# Reading a nanobody interface on an alpha/beta hydrolase

The target is an alpha/beta hydrolase fold protein from an unclassified Ruminococcus, and the sequence may be one domain of a longer chain. The alpha/beta hydrolases are a large family, many of them enzymes, that share a common fold.

Target sequence: MKDGITKQYAVDEVKDTVKYMSNNADEYGIDSDNIFILGYSAGGYHAMAAALQLHKEGINVSGQILCYPFISDISEQYSELTDEQKKTIPPALFILAGDEPIGKGSPEYKSALDDNGIPTELITYDGALHGFIEENNPEYDKLHFHDSKSPEQEKMAGQTEDDIYAWIDKIIND

The binder is a nanobody, a single antibody domain that reaches its target mainly through three loops, CDR1, CDR2 and CDR3. Its residues are numbered sequentially along the chain, not by an antibody scheme.

Starting binder sequence: QVQLVETGGGLVQPGGSLRLSCTASGFTGSIFLMTWYRQAPGKQRELVAVIFVKNGNTNYTDSVRGRFTISRDNTKNMVYLQMNSLKPEDTAVYYCNVGSDPSWGQGTQVTVSS

In silico complex, binder last:
């Protein structure tokens, strides 16, 4: 079983992508001060872990967009930071799908960030099923692991995209 | 290919208990979580319980919290759902899943009726 090794490799891929984009921002016309990471479910865990590890290395993304993320041991990783590091983690937007159990760790982690002055928001879409955003994205038409594809779920996914862009605009203009 | 076999369903009266079991075989990737879903007639399948492999933490939908307990046996790739204080609204076919695998078993029917 490679659980710990597999998780670290996926986190390393996110970190390498952020570093590449930051180091090559001028070449690609990217504003290195406006790099956001987004993750769904397990990808949300990878995004959070990458943000914490990059932060320890002195590298910050502008924000994290966390859709019904697996919290797992993220709270423990955060608690191991210095007081100064805890207060400077990138802002976070949490998107939750109704009351499904995977996202229920998010309020506790959000509270820990809030207590340290990190800008956070949490939006819950009542009636949404776990996976509703990515499984109703036309670009991922064959994604069906969570059985969350339907016209009702697709409508909520579209509303979520609007909310994500509004949040990004708020972070960039602050 | 992952094969999932759910057992332990049945007919019970309100307030009763059932213990569901799930055997998972045939997987080759990492397992980071194990889950129980349920599907009531005319509704989409919904997640009701999760257990995270790394630290053993669990979470539940609000409607089952305090009544249902998910647990696992690492040595046998088994996951369980202990269901207590059952209510008519818990009536559904229950399915387990391991990680993000798209495979589904046949499920096990739970019917709560007086």
């Amino acid at each position: 079983m490679k659980d710990g090794i597999t998780k670290q490799y996926a986190v390393d891929e996110v970190k390498d992508t952020v570093k590449y984009m930051s180091n090559n921002a001028d070449e690609y016309g990217i504003d290195s001060d406006n790099i956001f990471i987004l993750g769904y479910s397990a990808g949300g865990y990878h995004a959070m872990a990458a943000a914490l590890q990059l932060h320890k290395e002195g590298i910050n993304v502008s924000g994290q967009i966390l859709c019904y993320p697996f919290i797992s041991d993220i709270s423990e990783q955060y608690s191991e930071l210095t007081d100064e590091q805890k207060k400077t983690i990138p802002p976070a937007l949490f998107i939750l799908a109704g009351d499904e159990p995977i996202g229920k760790g998010s309020p506790e982690y959000k509270s820990a960030l809030d207590d340290n002055g990190i800008p956070t928001e949490l939006i819950t879409y009542d009636g949404a099923l776990h996976g509703f955003i990515e499984e109703n994205n036309p670009e991922y038409d064959k994604l069906h692991f969570h059985d969350s594809k339907s016209p009702e779920q697709e409508k909520m996914a579209g509303q979520t995209e609007d909310d994500i862009y509004a949040w990004i605009d708020k972070i960039i203009n602050d | 290919q992952v094969q999932l076999v759910e057992t332990g369903g049945g007919l019970v009266q309100p307030g009763g208990s059932l213990r569901l079991s799930c055997t998972a075989s045939g997987f080759t990737g990492s397992i980071f979580l194990m889950t129980w879903y349920r599907q009531a007639p005319g509704k989409q399948r919904e997640l009701v319980a999760v257990i995270f492999v790394k630290n053993g933490n669990t979470n539940y939908t609000d409607s089952v919290r305090g009544r249902f307990t998910i647990s696992r046996d690492n040595t046998k790739n088994m996951v369980y759902l202990q269901m207590n204080s059952l209510k008519p609204e818990d009536t559904a076919v229950y399915y387990c899943n391991v990680g993000s695998d798209p495979s589904w078993g046949q499920g096990t029917q739970v019917t709560v009726s007086s």

What does the site offer? At its middle is a greasy patch: the target's Ala42, Phe70, Pro101 and Ile102. Charge surrounds it, with Asp73, Asp99 and Asp147 negative and Lys104 positive. Phe145 lies toward the binder's CDR3. In the starting model, binder Phe32, Leu33 and Phe52 cover the patch, while Lys54 pairs with Asp73, Arg45 with Asp147 and Asp62 with Lys104.

Everything said here about structure and binding comes from computed prediction; none of it has been measured. Each variant is compared with the template, the best design so far.

## D101T

Asp101 sits in the binder's CDR3 and makes only faint contact with the target's Phe145. The change to threonine removes a negative charge. Does so loosely placed a residue matter?

Prediction: the variant is strongly disfavored by the calculation, and the template stays as it is. The model gives no reliable placement for Thr101, and the old residue's slight contact does not explain so large a drop.

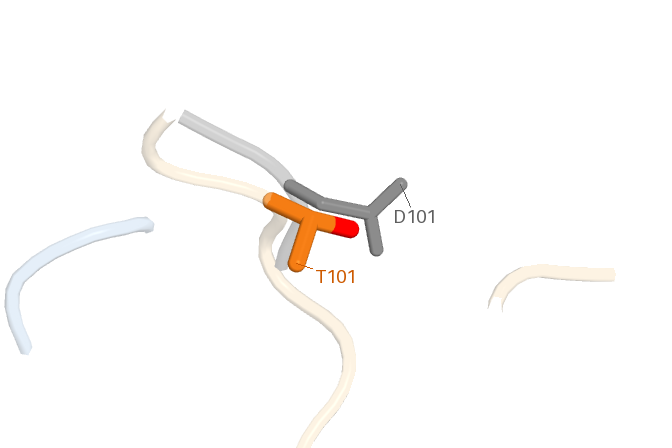
Close-up of D101T laid onto the earlier design's pose, with the old side chain gray and the new one orange; no target residue is close enough to be drawn in blue. Here and below, any dashes link polar atoms that lie close in one sampled model; the text follows the consensus of the predictions, so the two can differ.

## L33T

Leu33, in CDR1, rests against the target's Phe70. Threonine is smaller and carries a hydroxyl group. Can it hold the same ground?

Prediction: predicted affinity falls sharply, so Leu33 remains in the template. No dependable pose emerges for the variant. A likely reason is that threonine offers less greasy surface to Phe70.

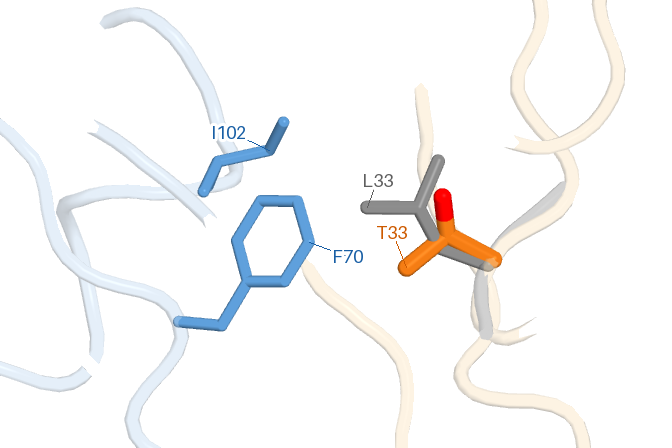
Close-up of L33T laid onto the earlier design's pose, with the target's Phe70 and Ile102.

## N59D

Asn59, in CDR2, lies against the target's Pro101 and Lys104. Aspartate is nearly the same size but negatively charged. With a lysine next door, is that an improvement?

Prediction: the calculation disfavors it by a wide margin, and Asn59 is kept. The new contacts cannot be read with confidence. Attraction to Lys104 would argue for the change, so the known contacts leave this result unexplained.

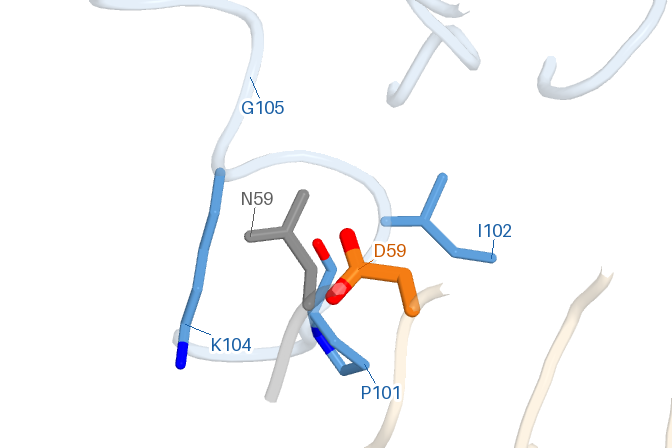
Close-up of N59D, with the target's Pro101, Ile102, Lys104 and Gly105.

## N59L

The same Asn59, touching Pro101 and Lys104, now becomes leucine, which is greasy and uncharged. Does the site prefer to meet Pro101 with more hydrophobic surface?

Prediction: predicted affinity decreases greatly, and the template is unchanged. Again the pose is too uncertain to show what Leu59 touches. Perhaps a nonpolar side chain sits poorly beside the charge of Lys104.

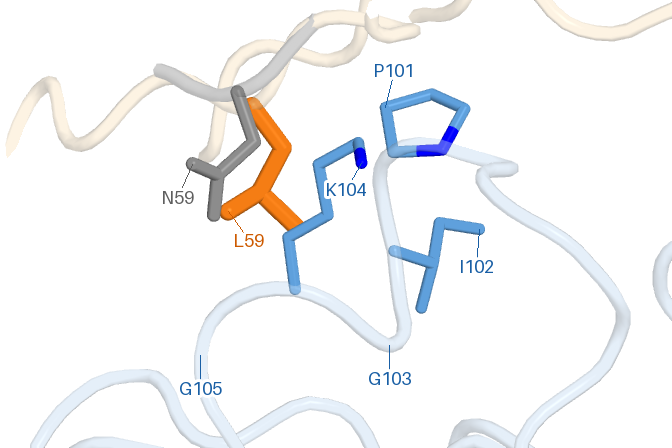
Close-up of N59L laid onto the earlier design's pose, with the target's Pro101, Ile102, Gly103, Lys104 and Gly105.

## V50G/K54Q/D101K

Three changes arrive together. In CDR2, Val50 packs against the target's Pro101 and Ile102, and Lys54 forms a salt bridge with Asp73. In CDR3, Asp101 only grazes Phe145. Glycine removes a side chain, glutamine removes a charge, and lysine reverses one. What is the combined effect?

Prediction: the variant is disfavored, plainly though not drastically, and none of the three changes is carried forward. Its pose is not trustworthy. Losing the charge that pairs with Asp73 may contribute, but nothing here separates the three effects.

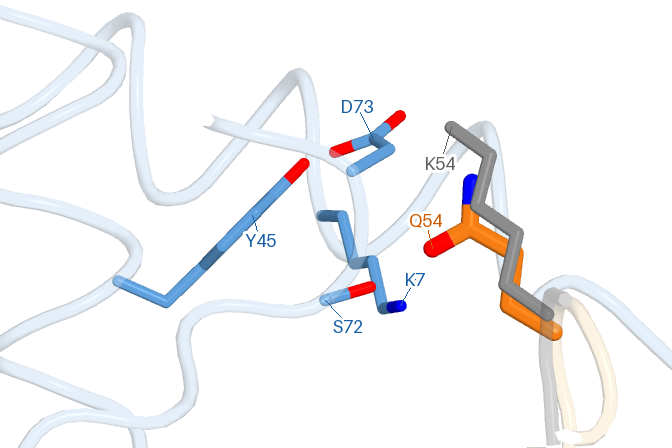
Close-up of K54Q laid onto the earlier design's pose, with the target's Lys7, Tyr45, Ser72 and Asp73.

## L33W

Back to Leu33 and its contact with Phe70. Tryptophan is much larger, and aromatic. Would more surface against an aromatic neighbor help?

Prediction: predicted affinity falls by a clear amount, and leucine stays. The variant's own contacts remain unresolved. One inference is that tryptophan's bulk is hard to fit in the space leucine fills.

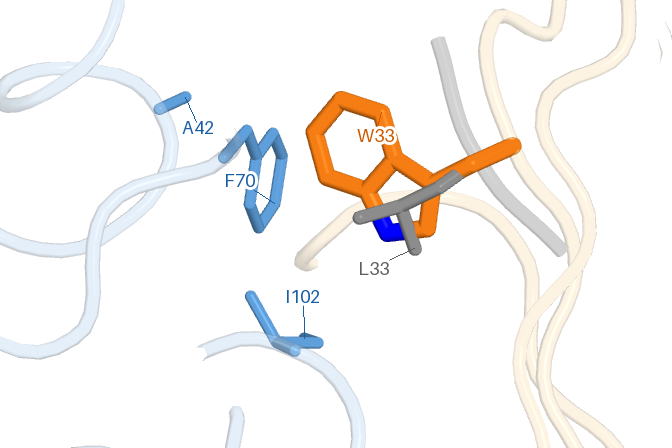
Close-up of L33W laid onto the earlier design's pose, with the target's Ala42, Phe70 and Ile102.

## F32R

Phe32, in CDR1, packs against the target's Ala42 and Phe70. Arginine is long and positively charged. Can it replace an aromatic ring here?

Prediction: a large drop in predicted affinity, with Phe32 retained. The model cannot settle on a pose. Placing a positive charge against two nonpolar residues is the probable cost.

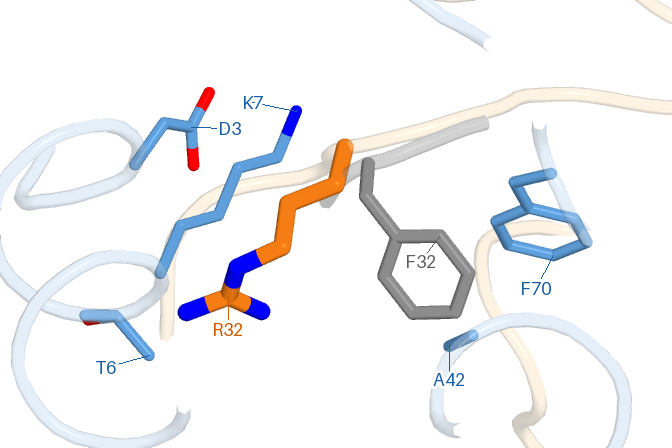
Close-up of F32R laid onto the earlier design's pose, with the target's Asp3, Thr6, Lys7, Ala42 and Phe70.

## N57W

Asn57, in CDR2, has no steady contact with the target. Tryptophan could reach further. Is an idle position a free place to add a large aromatic?

Prediction: far from it, as the calculation strongly disfavors the variant and the template keeps Asn57. Where Trp57 would sit is unclear. Its size and greasiness may suit this largely polar edge badly.

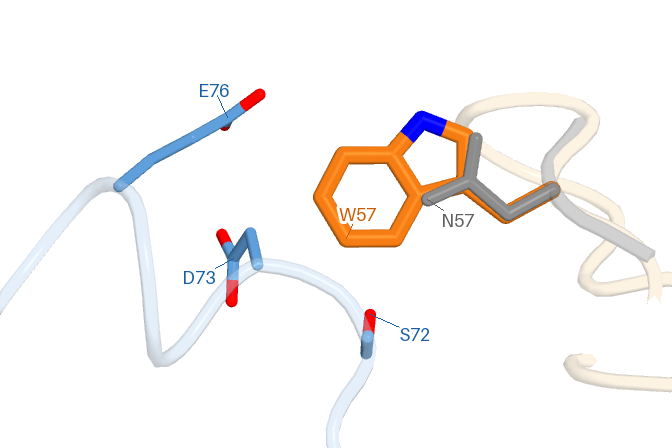
Close-up of N57W laid onto the earlier design's pose, with the target's Ser72, Asp73 and Glu76.

## S100R

Ser100, in CDR3, is a small residue packed against the target's Phe145. Arginine is far bigger and positively charged. Does the extra reach pay?

Prediction: predicted affinity drops steeply, and Ser100 stays in place. No confident contacts replace the old one. Crowding next to Phe145 is a reasonable guess at the cause.

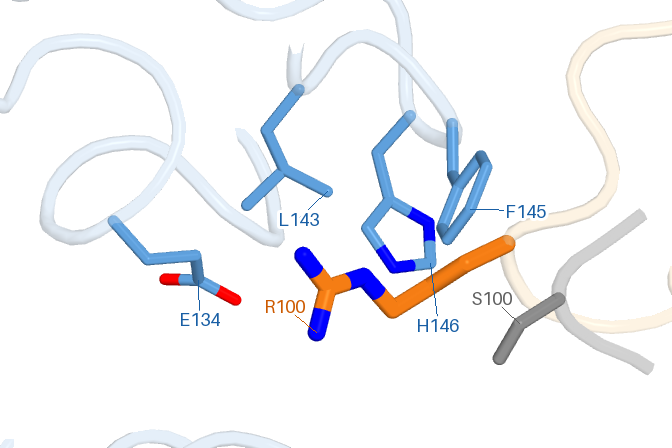
Close-up of S100R laid onto the earlier design's pose, with the target's Glu134, Leu143, Phe145 and His146.

## F52W

Phe52, in CDR2, is another residue packed on the target's Phe70. Tryptophan keeps the aromatic character and adds size. Is bigger better?

Prediction: the calculation disfavors this heavily, so the template still carries Phe52. The pose is unreliable once more. Since aromaticity is preserved, added bulk is the simpler suspect.

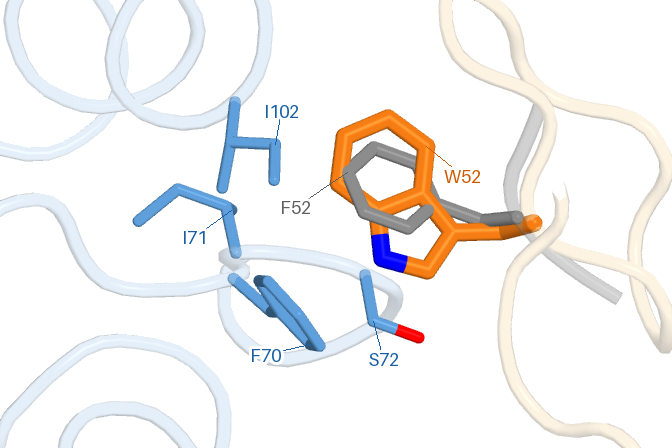
Close-up of F52W laid onto the earlier design's pose, with the target's Phe70, Ile71, Ser72 and Ile102.

## F32L/N59G/S100A

This variant trims three contact residues at once: Phe32, on Ala42 and Phe70; Asn59, on Pro101 and Lys104; and Ser100, on Phe145. Each replacement is smaller. Can the interface spare that much?

Prediction: predicted affinity falls a long way, and all three changes are dropped. No firm pose is available. Lost contact surface is a plausible reason, but the blame cannot be assigned to any single change.

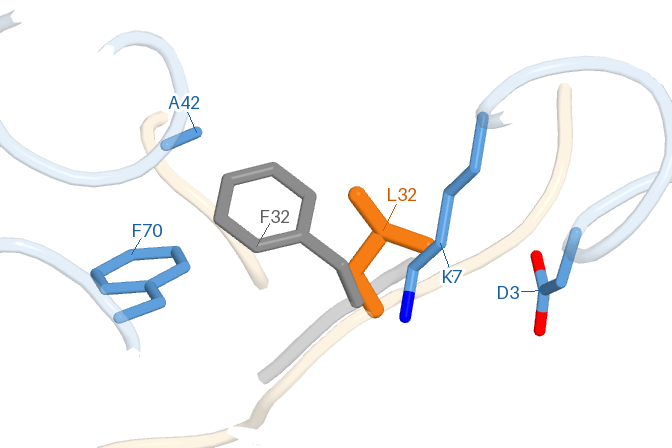
Close-up of F32L laid onto the earlier design's pose, with the target's Asp3, Lys7, Ala42 and Phe70.

## L33F

Leu33 still rests on Phe70 in the template. Phenylalanine is greasy too, but larger than leucine and aromatic. Would two rings suit each other?

Prediction: strongly disfavored, and Leu33 is kept. The variant's contacts cannot be trusted, and the template's do not explain why this modest swap should cost so much.

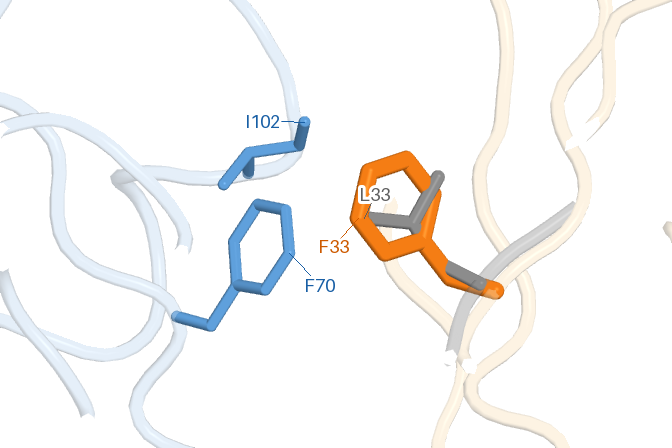
Close-up of L33F laid onto the earlier design's pose, with the target's Phe70 and Ile102.

## N57E

Asn57, which has no steady target contact, now becomes glutamate, slightly longer and negatively charged. With Asp73 in the neighborhood, what should that charge do?

Prediction: predicted affinity rises, and N57E enters the template. Glu57 makes no steady contact either, so the contacts do not account for the gain.

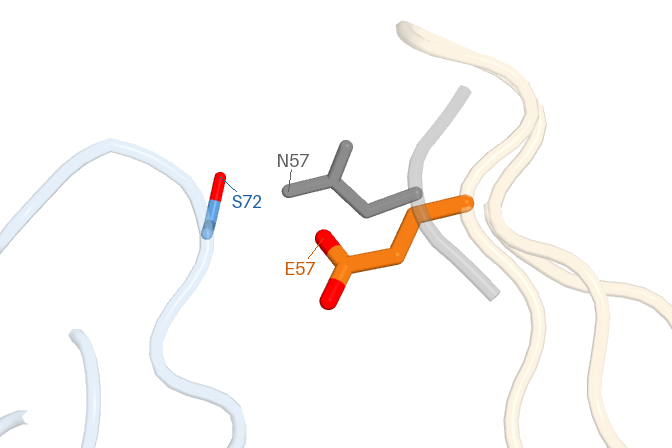
Close-up of N57E, with the target's Ser72.

## F52G

In the template, now with Glu57, Phe52 packs on the target's Phe70. Glycine removes the whole side chain. Can the site do without that ring?

Prediction: the variant is strongly favored by the calculation, and F52G joins N57E in the template. Gly52 has only marginal contact with Phe70, while binder Phe32 now also packs on Tyr45 and Ser72. Arg45 exchanges its salt bridge with Asp147 for a hydrogen bond from its own backbone. Possibly, removing bulk at 52 lets Phe32 settle more fully.

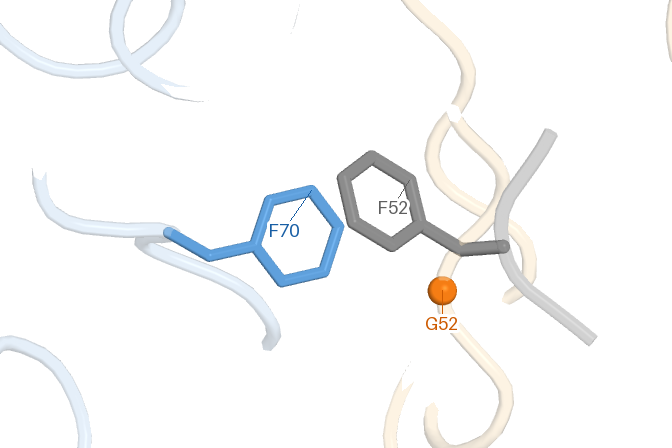
Close-up of F52G, with the target's Phe70.

## F32L/L33F/N55E

Three changes are made to the template with Gly52 and Glu57. Phe32 packs on the target's Ala42, Tyr45, Phe70 and Ser72; Leu33 packs on Phe70; and CDR2's Asn55 packs on Ser72 and hydrogen-bonds to its backbone. The first two changes exchange neighboring greasy residues, and the third adds a negative charge. What comes of the set?

Prediction: predicted affinity increases, and all three changes are carried forward. Leu32 touches Ala42, Tyr45, His46 and Phe70, and Phe33 reaches Ala42 and Ile102 as well as Phe70. Arg45 regains its salt bridge with Asp147, and Gln44 gains a hydrogen bond to Ser150, though Tyr37 loses its own to His146. Glu55 packs on Asp73 but sits near two like charges, Asp73 and Glu76. The wider greasy contact of Phe33 may help, yet no variant isolates any of the three changes.

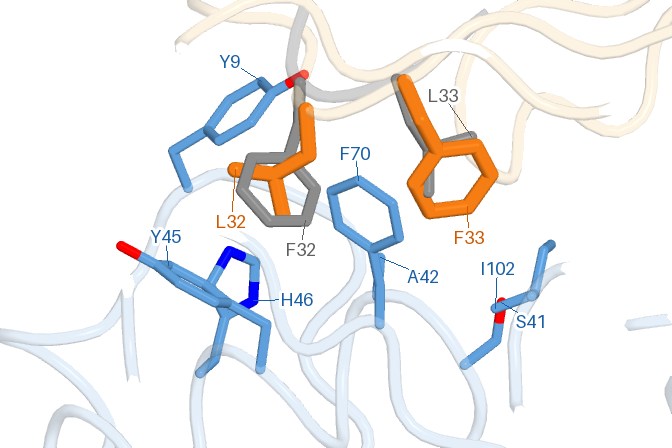
Close-up of F32L and L33F, with the target's Tyr9, Ser41, Ala42, Tyr45, His46, Phe70 and Ile102.

## The final design

The best design overall is this one, carrying F32L/L33F/F52G/N55E/N57E. It is strongly favored over the starting binder by the calculation, and its predicted interface is confident. In this model Glu57 does make contact, packing on the target's Phe70 and hydrogen-bonding to Ser72.

Final binder sequence: QVQLVETGGGLVQPGGSLRLSCTASGFTGSILFMTWYRQAPGKQRELVAVIGVKEGETNYTDSVRGRFTISRDNTKNMVYLQMNSLKPEDTAVYYCNVGSDPSWGQGTQVTVSS

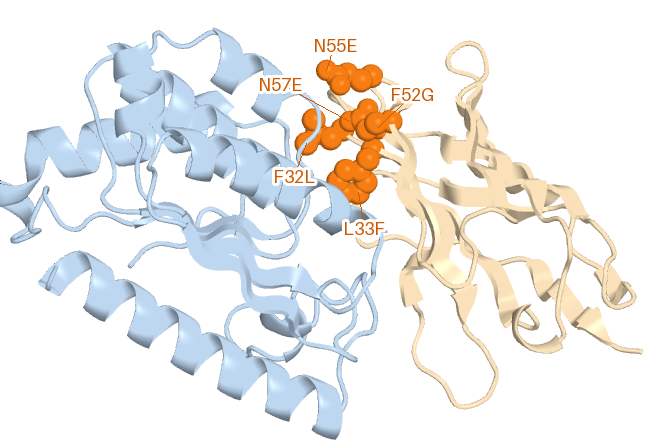
The whole final complex, with the target pale blue, the binder pale orange and the side chains that differ from the start shown as orange spheres.

## What this target wants from a binder

The predictions favor greasy side chains at binder positions 32 and 33, facing Ala42, Phe70 and Ile102. At 32, arginine is costly; leucine appears in one losing set and one winning set, so its value depends on its surroundings. At 33, threonine, tryptophan and phenylalanine all lose when tried singly in the starting design, yet phenylalanine is accepted later alongside other changes.

Position 52 favors very little: tryptophan is strongly disfavored and glycine strongly favored. Position 57 favors glutamate over asparagine, and tryptophan is best avoided. Glutamate at 55 is tolerated within a winning set, but its own effect is unknown.

Asparagine is the safest choice at 59, beside Pro101 and Lys104, since aspartate and leucine each cost a great deal. In CDR3 the predictions favor keeping Ser100 small, without arginine, and keeping Asp101 rather than threonine.

Around the rim, opposite charges recur in the final model: Lys54 with Asp73, Arg45 with Asp147, and Asp62 with Lys104. Val50 and Leu47 cover Pro101 and Ile102. These are sensible contacts to preserve, though Arg45, Asp62 and Leu47 are never varied, and Val50 and Lys54 change only within a losing set.